Our target is a pectin acetylesterase from the Convolvulaceae, or possibly one domain of it. The site is a β-strand near the start of the chain, together with the helices and loops around it.

Here is the target: MGNAENALLVGSSAGGVAATIYCDTFRSFFPSTSRVKCFSDSGYFFPSKRHSRESKFVPIFEGLVDIHGSTPALPKSCTSRLPAALCFFPQNLQGDIRTPIFFLMSAFDTVQINYTLSNEDAVCATKGNCTSSQMKALQELRLELLDVWPNERNKSLKGLLVYSPNSHCLLLGSGWNNLAPGGTKQTYAEVFRDWYFERRVVDVIDTYPCPYNCTTSN

And here is our starting point, a 65-residue minibinder: NVVVLFLIYDPDIIRIIVVTPSGDRVDVDVDGDGIEVIIIPTDDDEVEVTAIDEDGRRTTTRLPL

Nothing here is measured in a lab: the structures are predicted, and every effect is a computed judgement of the interface.

At the outset, the binder's first strand pairs with the target's strand through the backbones of binder Val2, Val4 and Phe6. Its sixth strand makes a second patch, where Pro64 rests against the target's Phe192, Arg193, Tyr196 and Phe197. All changes are to the binder, and we compare each candidate with the working design, the best one so far.

## Candidate 1

With Asn1His and Leu7Tyr, the binder is predicted to hold the target far less firmly. In the first strand, Asn1 hydrogen-bonds to target Asn6, while Leu7 only grazes target Ser12 and Leu172. The variant cannot be placed reliably, so we have no new contacts to explain the loss. We keep the starting design.

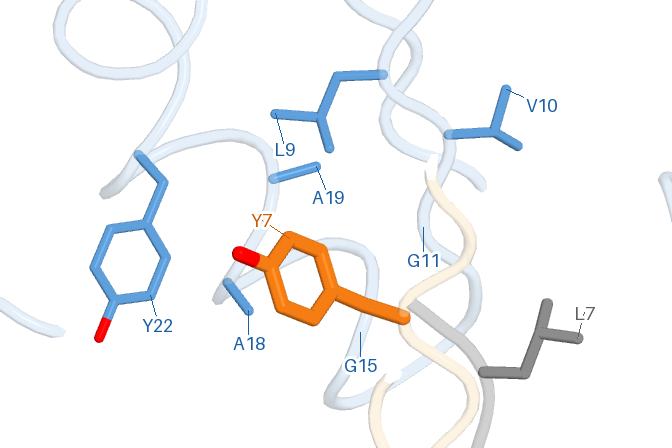
Leu7Tyr, with the old side chain gray, the new one orange and target residues, including Val10, Ala18 and Tyr22, blue. Only one of the repeated predictions is pictured each time, with dashes for its possible hydrogen bonds; a bond that most other predictions lack is treated as absent in the text.

## Candidate 2

With Phe6Thr and Leu65Ile, modelled engagement with the target intensifies greatly. The first strand slides along by two residues. Phe6 originally covers a nonpolar patch formed by target Leu9, Gly15, Ala18 and Ala19. Thr6 instead sits against target Leu9 and Phe26, its backbone paired with Leu8 and Val10, and binder Ile8 inherits the patch. At the tail, Ile65 replaces glancing contacts with a backbone hydrogen bond to target Tyr196.

Threonine's branched side chain suits strands and may favor this new alignment, though we cannot separate the two changes. Both enter the working design.

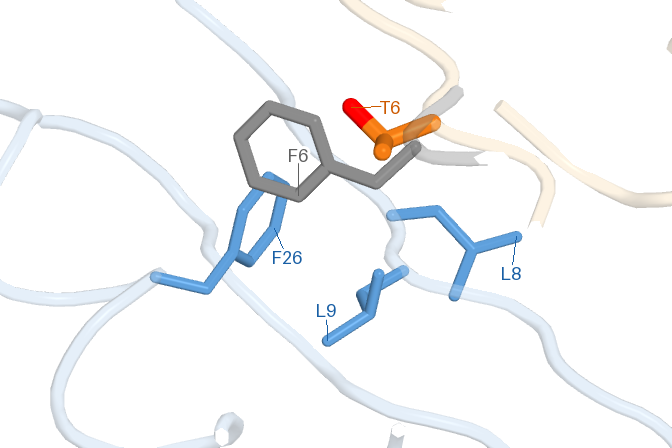
Phe6Thr near target Leu8, Leu9 and Phe26, with the old binder laid onto the new pose.

## Candidate 3

Carrying Leu5Val, Ile8Leu and Asp45Met, the binder is expected to bind much worse than the working design. The shorter Val5 nearly loses touch with target Leu8, while the binder's new Leu8 keeps its patch. In a binder loop, Met45 still meets target Phe197 but gives up aspartate's salt bridge and backbone hydrogen bond to target Arg193. Losing that charge pair plausibly contributes, and we keep none of the three.

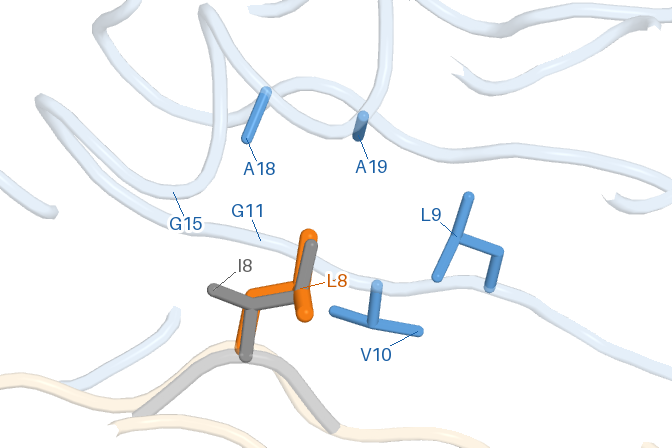
Ile8Leu among target Leu9, Val10, Gly15, Ala18 and Ala19.

## Candidate 4

With Thr6Val and Pro64Leu, the predicted hold is far weaker. Valine removes the hydroxyl from the residue beside target Leu9 and Phe26, and leucine replaces the rigid ring lying against the target's aromatic helix around Tyr196. Either might matter, but there is no trustworthy pose to inspect, and we drop both.

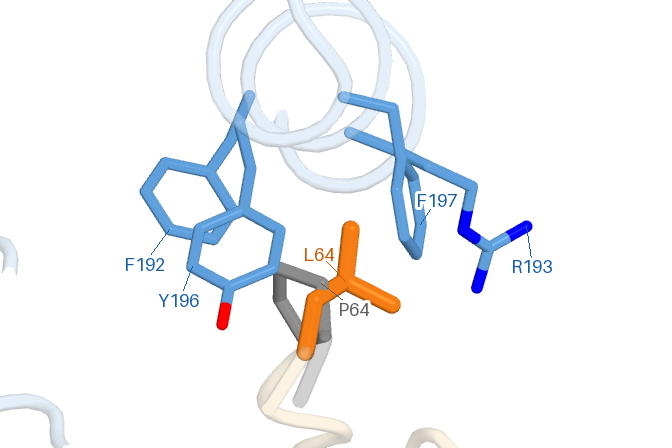
Pro64Leu beside target Phe192, Arg193, Tyr196 and Phe197.

## Candidate 5

The Ile8Glu and Pro64Ser variant's computed engagement fades sharply. Both original residues make nonpolar contacts, one in each patch. No dependable complex emerges, so we can only infer that a charge suits target Leu9, Ala18 and Ala19 poorly, and that serine offers the aromatic helix too little surface. The working design stands.

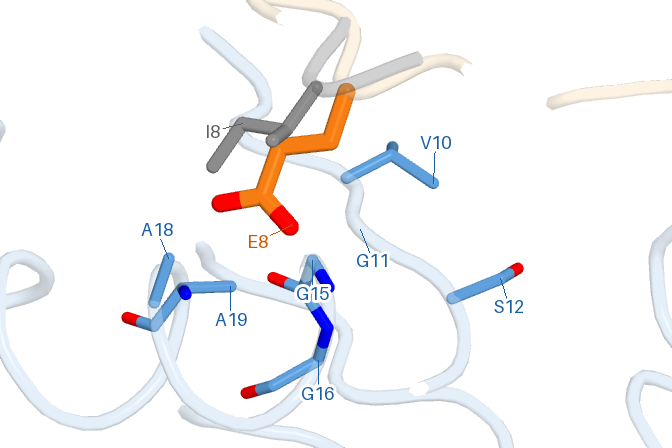
Ile8Glu near target Gly15, Ala18 and Ala19, with the variant laid onto the earlier pose.

## Candidate 6

Carrying Leu5Glu and Asp45Pro, the binder is predicted to bind far worse. Glutamate puts a charge where Leu5 leans on target Leu8, and proline removes the charge that pairs with target Arg193. Both are plausible costs, although the variant's position is too uncertain to confirm either. Neither stays.

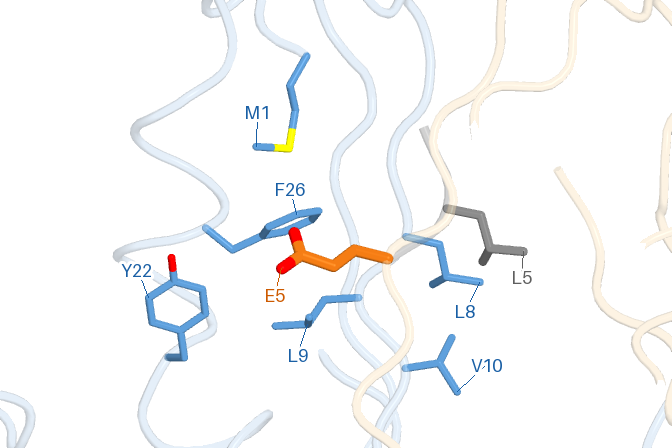
Leu5Glu with target Leu8, Leu9, Val10 and Phe26.

## Candidate 7

With Val2Met and Pro64Tyr, the modelled binder holds the target less firmly. Met2 keeps the backbone pairing with target Glu5 and adds contact with Ala4. Tyr64 touches target Ala189 and Arg193 but leaves the three aromatic residues, and binder Asp45 loses its bonds to Arg193. Binder Ile65 picks up target Leu8, Phe192 and Tyr196, apparently without making up the difference. Tyrosine may be too bulky for proline's place, and we discard the pair.

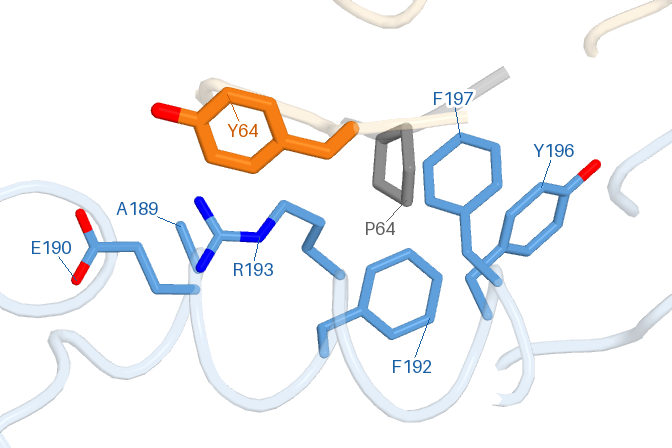
Pro64Tyr with target Ala189, Phe192, Arg193, Tyr196 and Phe197.

## Candidate 8

With Val3Ile and Asp45Ser, predicted engagement falls steeply. Ile3 touches target Asn6 just as valine does. Ser45, however, loses the bonds to target Arg193 and scarcely reaches Phe197, while binder Leu63 comes away from target Phe192. This again suggests that the aspartate matters, and we adopt neither change.

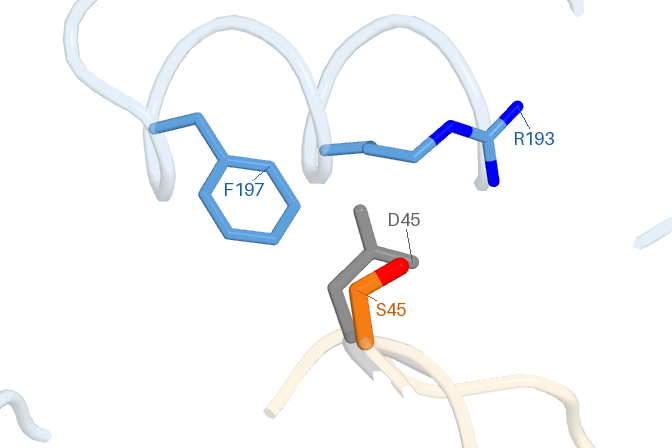
Asp45Ser beside target Arg193 and Phe197.

## Candidate 9

Carrying Leu7Ile and Ile8Val, the binder is expected to bind much worse. Ile7 preserves the contact with target Val10. Val8 keeps its backbone pairing and touches target Gly15, but no longer reaches Leu9, Ala18 or Ala19. Removing just one carbon seems to leave this patch underfilled, though the neighboring change may also contribute. We set both aside.

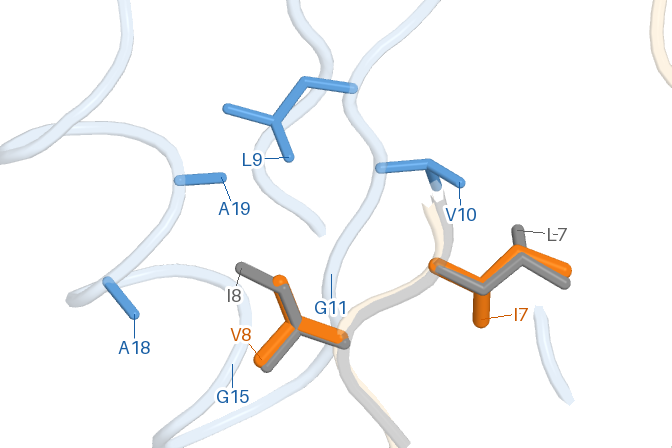
Ile8Val and Leu7Ile with target Leu9, Val10, Gly15, Ala18 and Ala19.

## Candidate 10

With Leu7Tyr and Ile8Arg, the computed hold is far looser. Tyrosine adds bulk where leucine meets target Val10, and arginine brings a long, charged chain to Ile8's nonpolar patch. As with glutamate there, no reliable arrangement appears, hinting that neither charge suits it. The working design is unchanged.

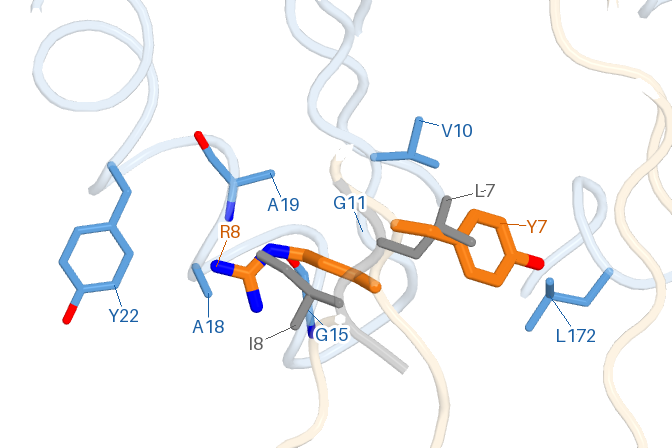
Ile8Arg and Leu7Tyr near target Val10, Ala18, Tyr22 and Leu172, with the variant laid onto the earlier pose.

## Candidate 11

The Val4Phe, Thr6Phe and Leu63Val variant's predicted engagement drops greatly. In the working design, Val4 nestles against target Met1, Ala4 and Phe30, Thr6 against Leu9 and Phe26, and Leu63 against Phe39 and Phe192. Two large rings may crowd the first strand, and valine may fall short on the sixth. Without a credible pose that remains conjecture, and we drop all three.

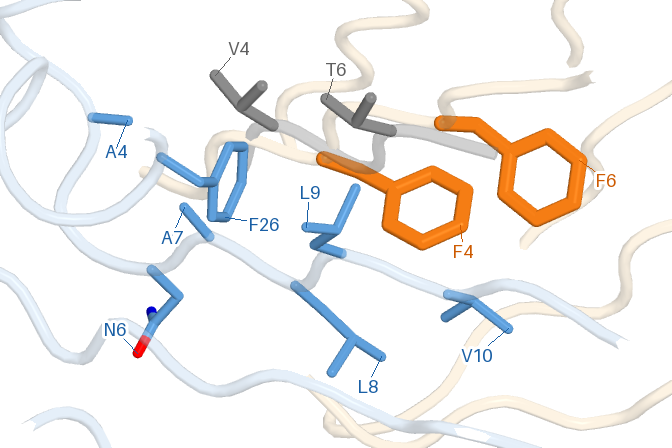
Val4Phe and Thr6Phe near target Ala4, Leu9 and Phe26, with the variant laid onto the earlier pose.

## Candidate 12

Carrying Ile8Phe and Thr61Val, the binder is predicted to bind worse. Phe8 keeps isoleucine's contacts and also reaches target Tyr22. On the sixth strand, Val61 still touches target Leu171 and Trp176, but has no hydroxyl to bond with Leu171's backbone. That may be the cost, even though binder Thr59 gains a bond to the backbone of target Leu172. Neither change is kept.

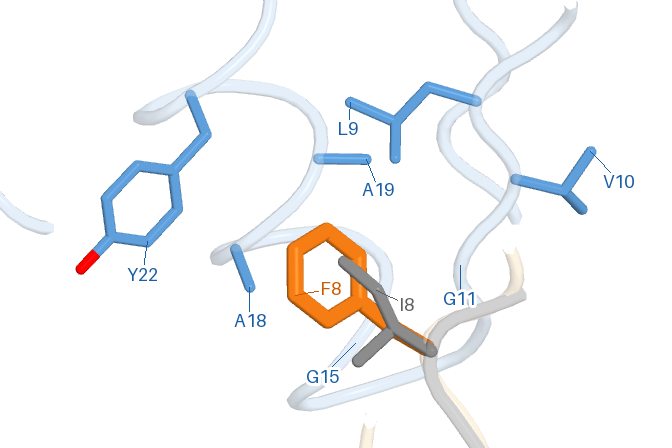
Ile8Phe among target Leu9, Gly15, Ala18, Ala19 and Tyr22.

## Candidate 13

With Asp45Phe and Ile65Met, the expected hold is much weaker. Phenylalanine cannot form a salt bridge with target Arg193, which fits the other losses at this position. The complex is too uncertain to tell whether Met65 retains the backbone bond to target Tyr196. We leave both behind.

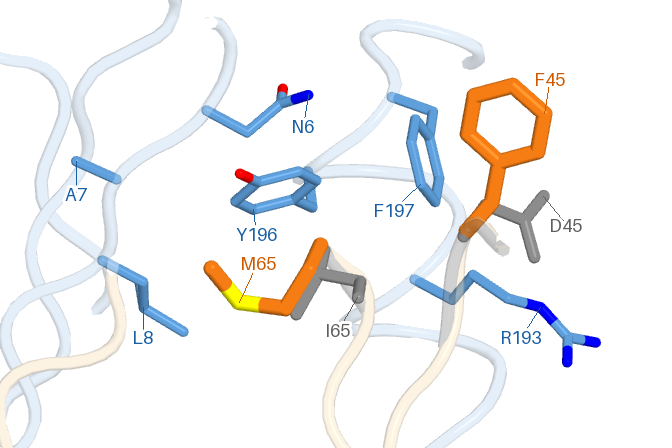
Ile65Met and Asp45Phe with target Asn6, Arg193, Tyr196 and Phe197.

## Candidate 14

With Val2Phe and Arg62Tyr, modelled engagement fades steeply. Phe2 trades backbone pairing with target Glu5 for contact with Asn3 and Ala4. On the sixth strand, Tyr62 keeps the backbone bond to target Trp176 but loses arginine's hydrogen bonds to Asn177, and binder Leu63 leaves target Phe192. The rings seem a poor exchange for those bonds, and neither stays.

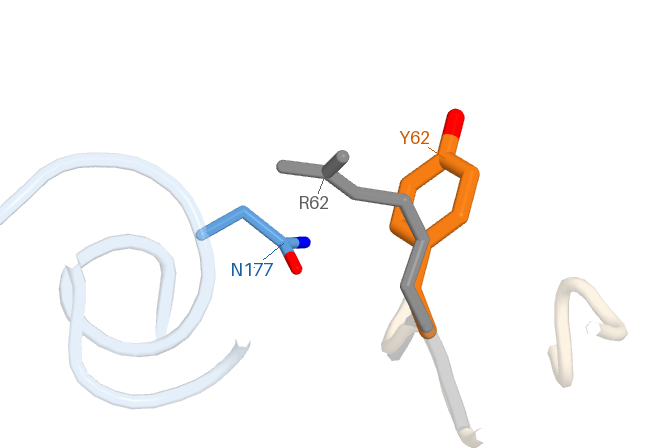
Arg62Tyr beside target Asn177.

## Candidate 15

Carrying Val2Arg and Asp10Pro, the binder is predicted to bind better than the working design. Position 2 switches its backbone pairing from target Glu5 to Asn6. In the loop after the first strand, Asp10 has no lasting partner, whereas Pro10 rests on target Leu172. Binder Ile8 adds backbone pairing with target Ser12, and binder Thr59 bonds to Leu172's backbone and touches target Gly173. Proline may steady the loop while supplying nonpolar surface, but the gain belongs to the pair, and both go forward.

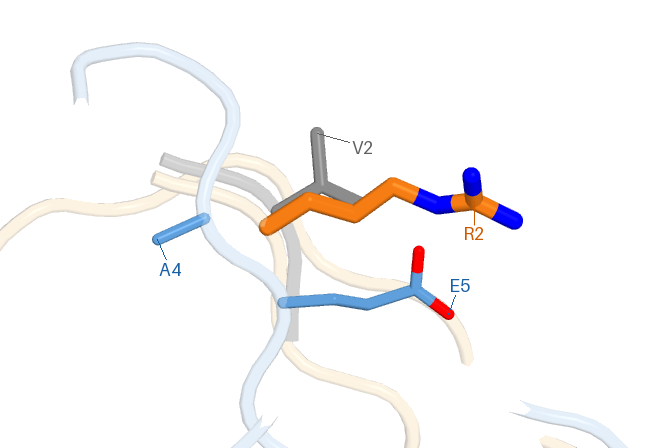
Val2Arg beside target Ala4 and Glu5.

## Candidate 16

With Arg2Val and Leu7Lys, the modelled binder holds on far less firmly. The pose shifts, returning binder Asn1 and Val2 to their starting contacts, while Val4 loses target Asn6, Ala7 and Phe30. Lys7 pairs with the backbone of target Ser12 but gives up leucine's contact with Val10. Since Val2 is compatible with the newer alignment in candidate 2, lysine is the likelier cause. We retain Arg2 and Leu7.

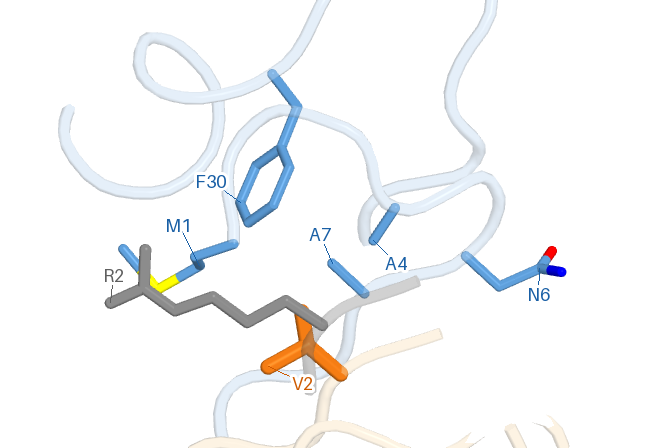
Arg2Val near target Met1, Ala4, Asn6, Ala7 and Phe30, with the old binder laid onto the new pose.

## Candidate 17

The Asn1Ser, Thr59Val and Thr61Ser variant's predicted engagement intensifies. Ser1 touches target Ala4, where asparagine has no steady contact. Val59 gives up a hydrogen bond but stays against target Leu172 and Gly173. Ser61 loses its packing against target Leu171 yet still touches Trp176 and, unlike the earlier valine, keeps the bond to Leu171's backbone. Binder Tyr9 also gains target Leu172, while Ile8 loses target Ala18. A hydroxyl may therefore matter more at 61 than at 59, although no change is isolated. We keep all three.

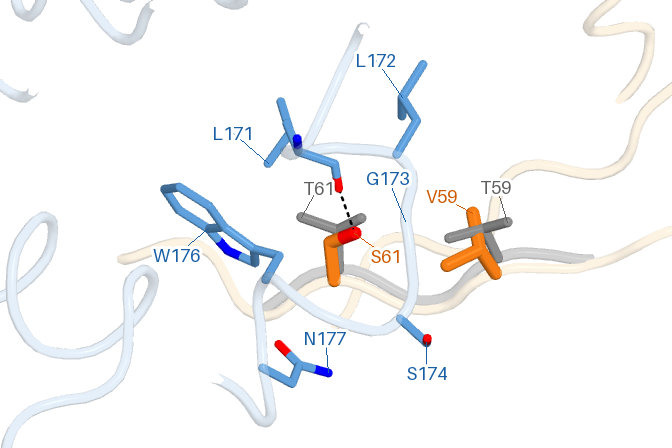
Thr61Ser and Thr59Val with target Leu171, Leu172, Gly173 and Trp176.

## The resulting design

Candidate 17 is the best overall, with far better predicted binding than the start. It carries Asn1Ser, Val2Arg, Phe6Thr, Asp10Pro, Thr59Val, Thr61Ser and Leu65Ile. Its confidently modelled interface also shows salt bridges from binder Arg2 to target Glu5 and from binder Glu46 to target Arg193.

Here is its sequence: SRVVLTLIYPPDIIRIIVVTPSGDRVDVDVDGDGIEVIIIPTDDDEVEVTAIDEDGRRVTSRLPI

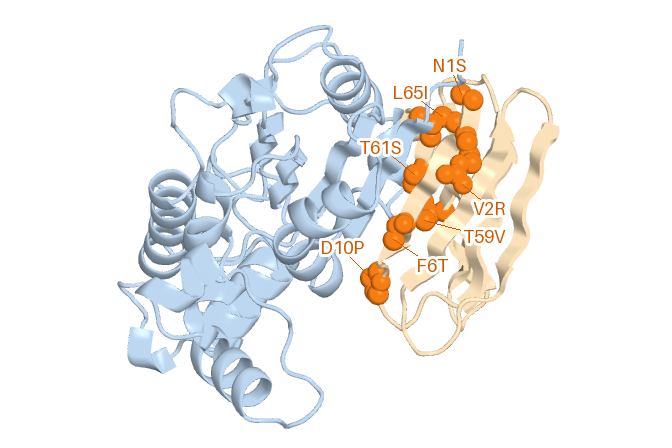
The final complex, with the target pale blue, the binder pale orange and side chains that differ from the start as orange spheres.

So what does this target want? Because the changes come in groups, our answer is an inference. The predictions favor a binder strand paired with the target's backbone from Ala4 to Ser12, presenting compact Val4 and Thr6, nonpolar Leu5 and Leu7, and Ile8 against target Leu9 and Gly15. Around target Leu172, they favor nonpolar surface from binder Tyr9, Pro10 and Val59.

In the second patch, they favor a small hydroxyl-bearing side chain at binder position 61, Arg62 bonded to target Asn177, Leu63 and Pro64 against the aromatic helix, and Asp45 facing target Arg193. They argue against charges at binder positions 5, 7 and 8, a shorter side chain at 8, large rings at 2, 4, 6 and 7, and giving up either Asp45 or Pro64.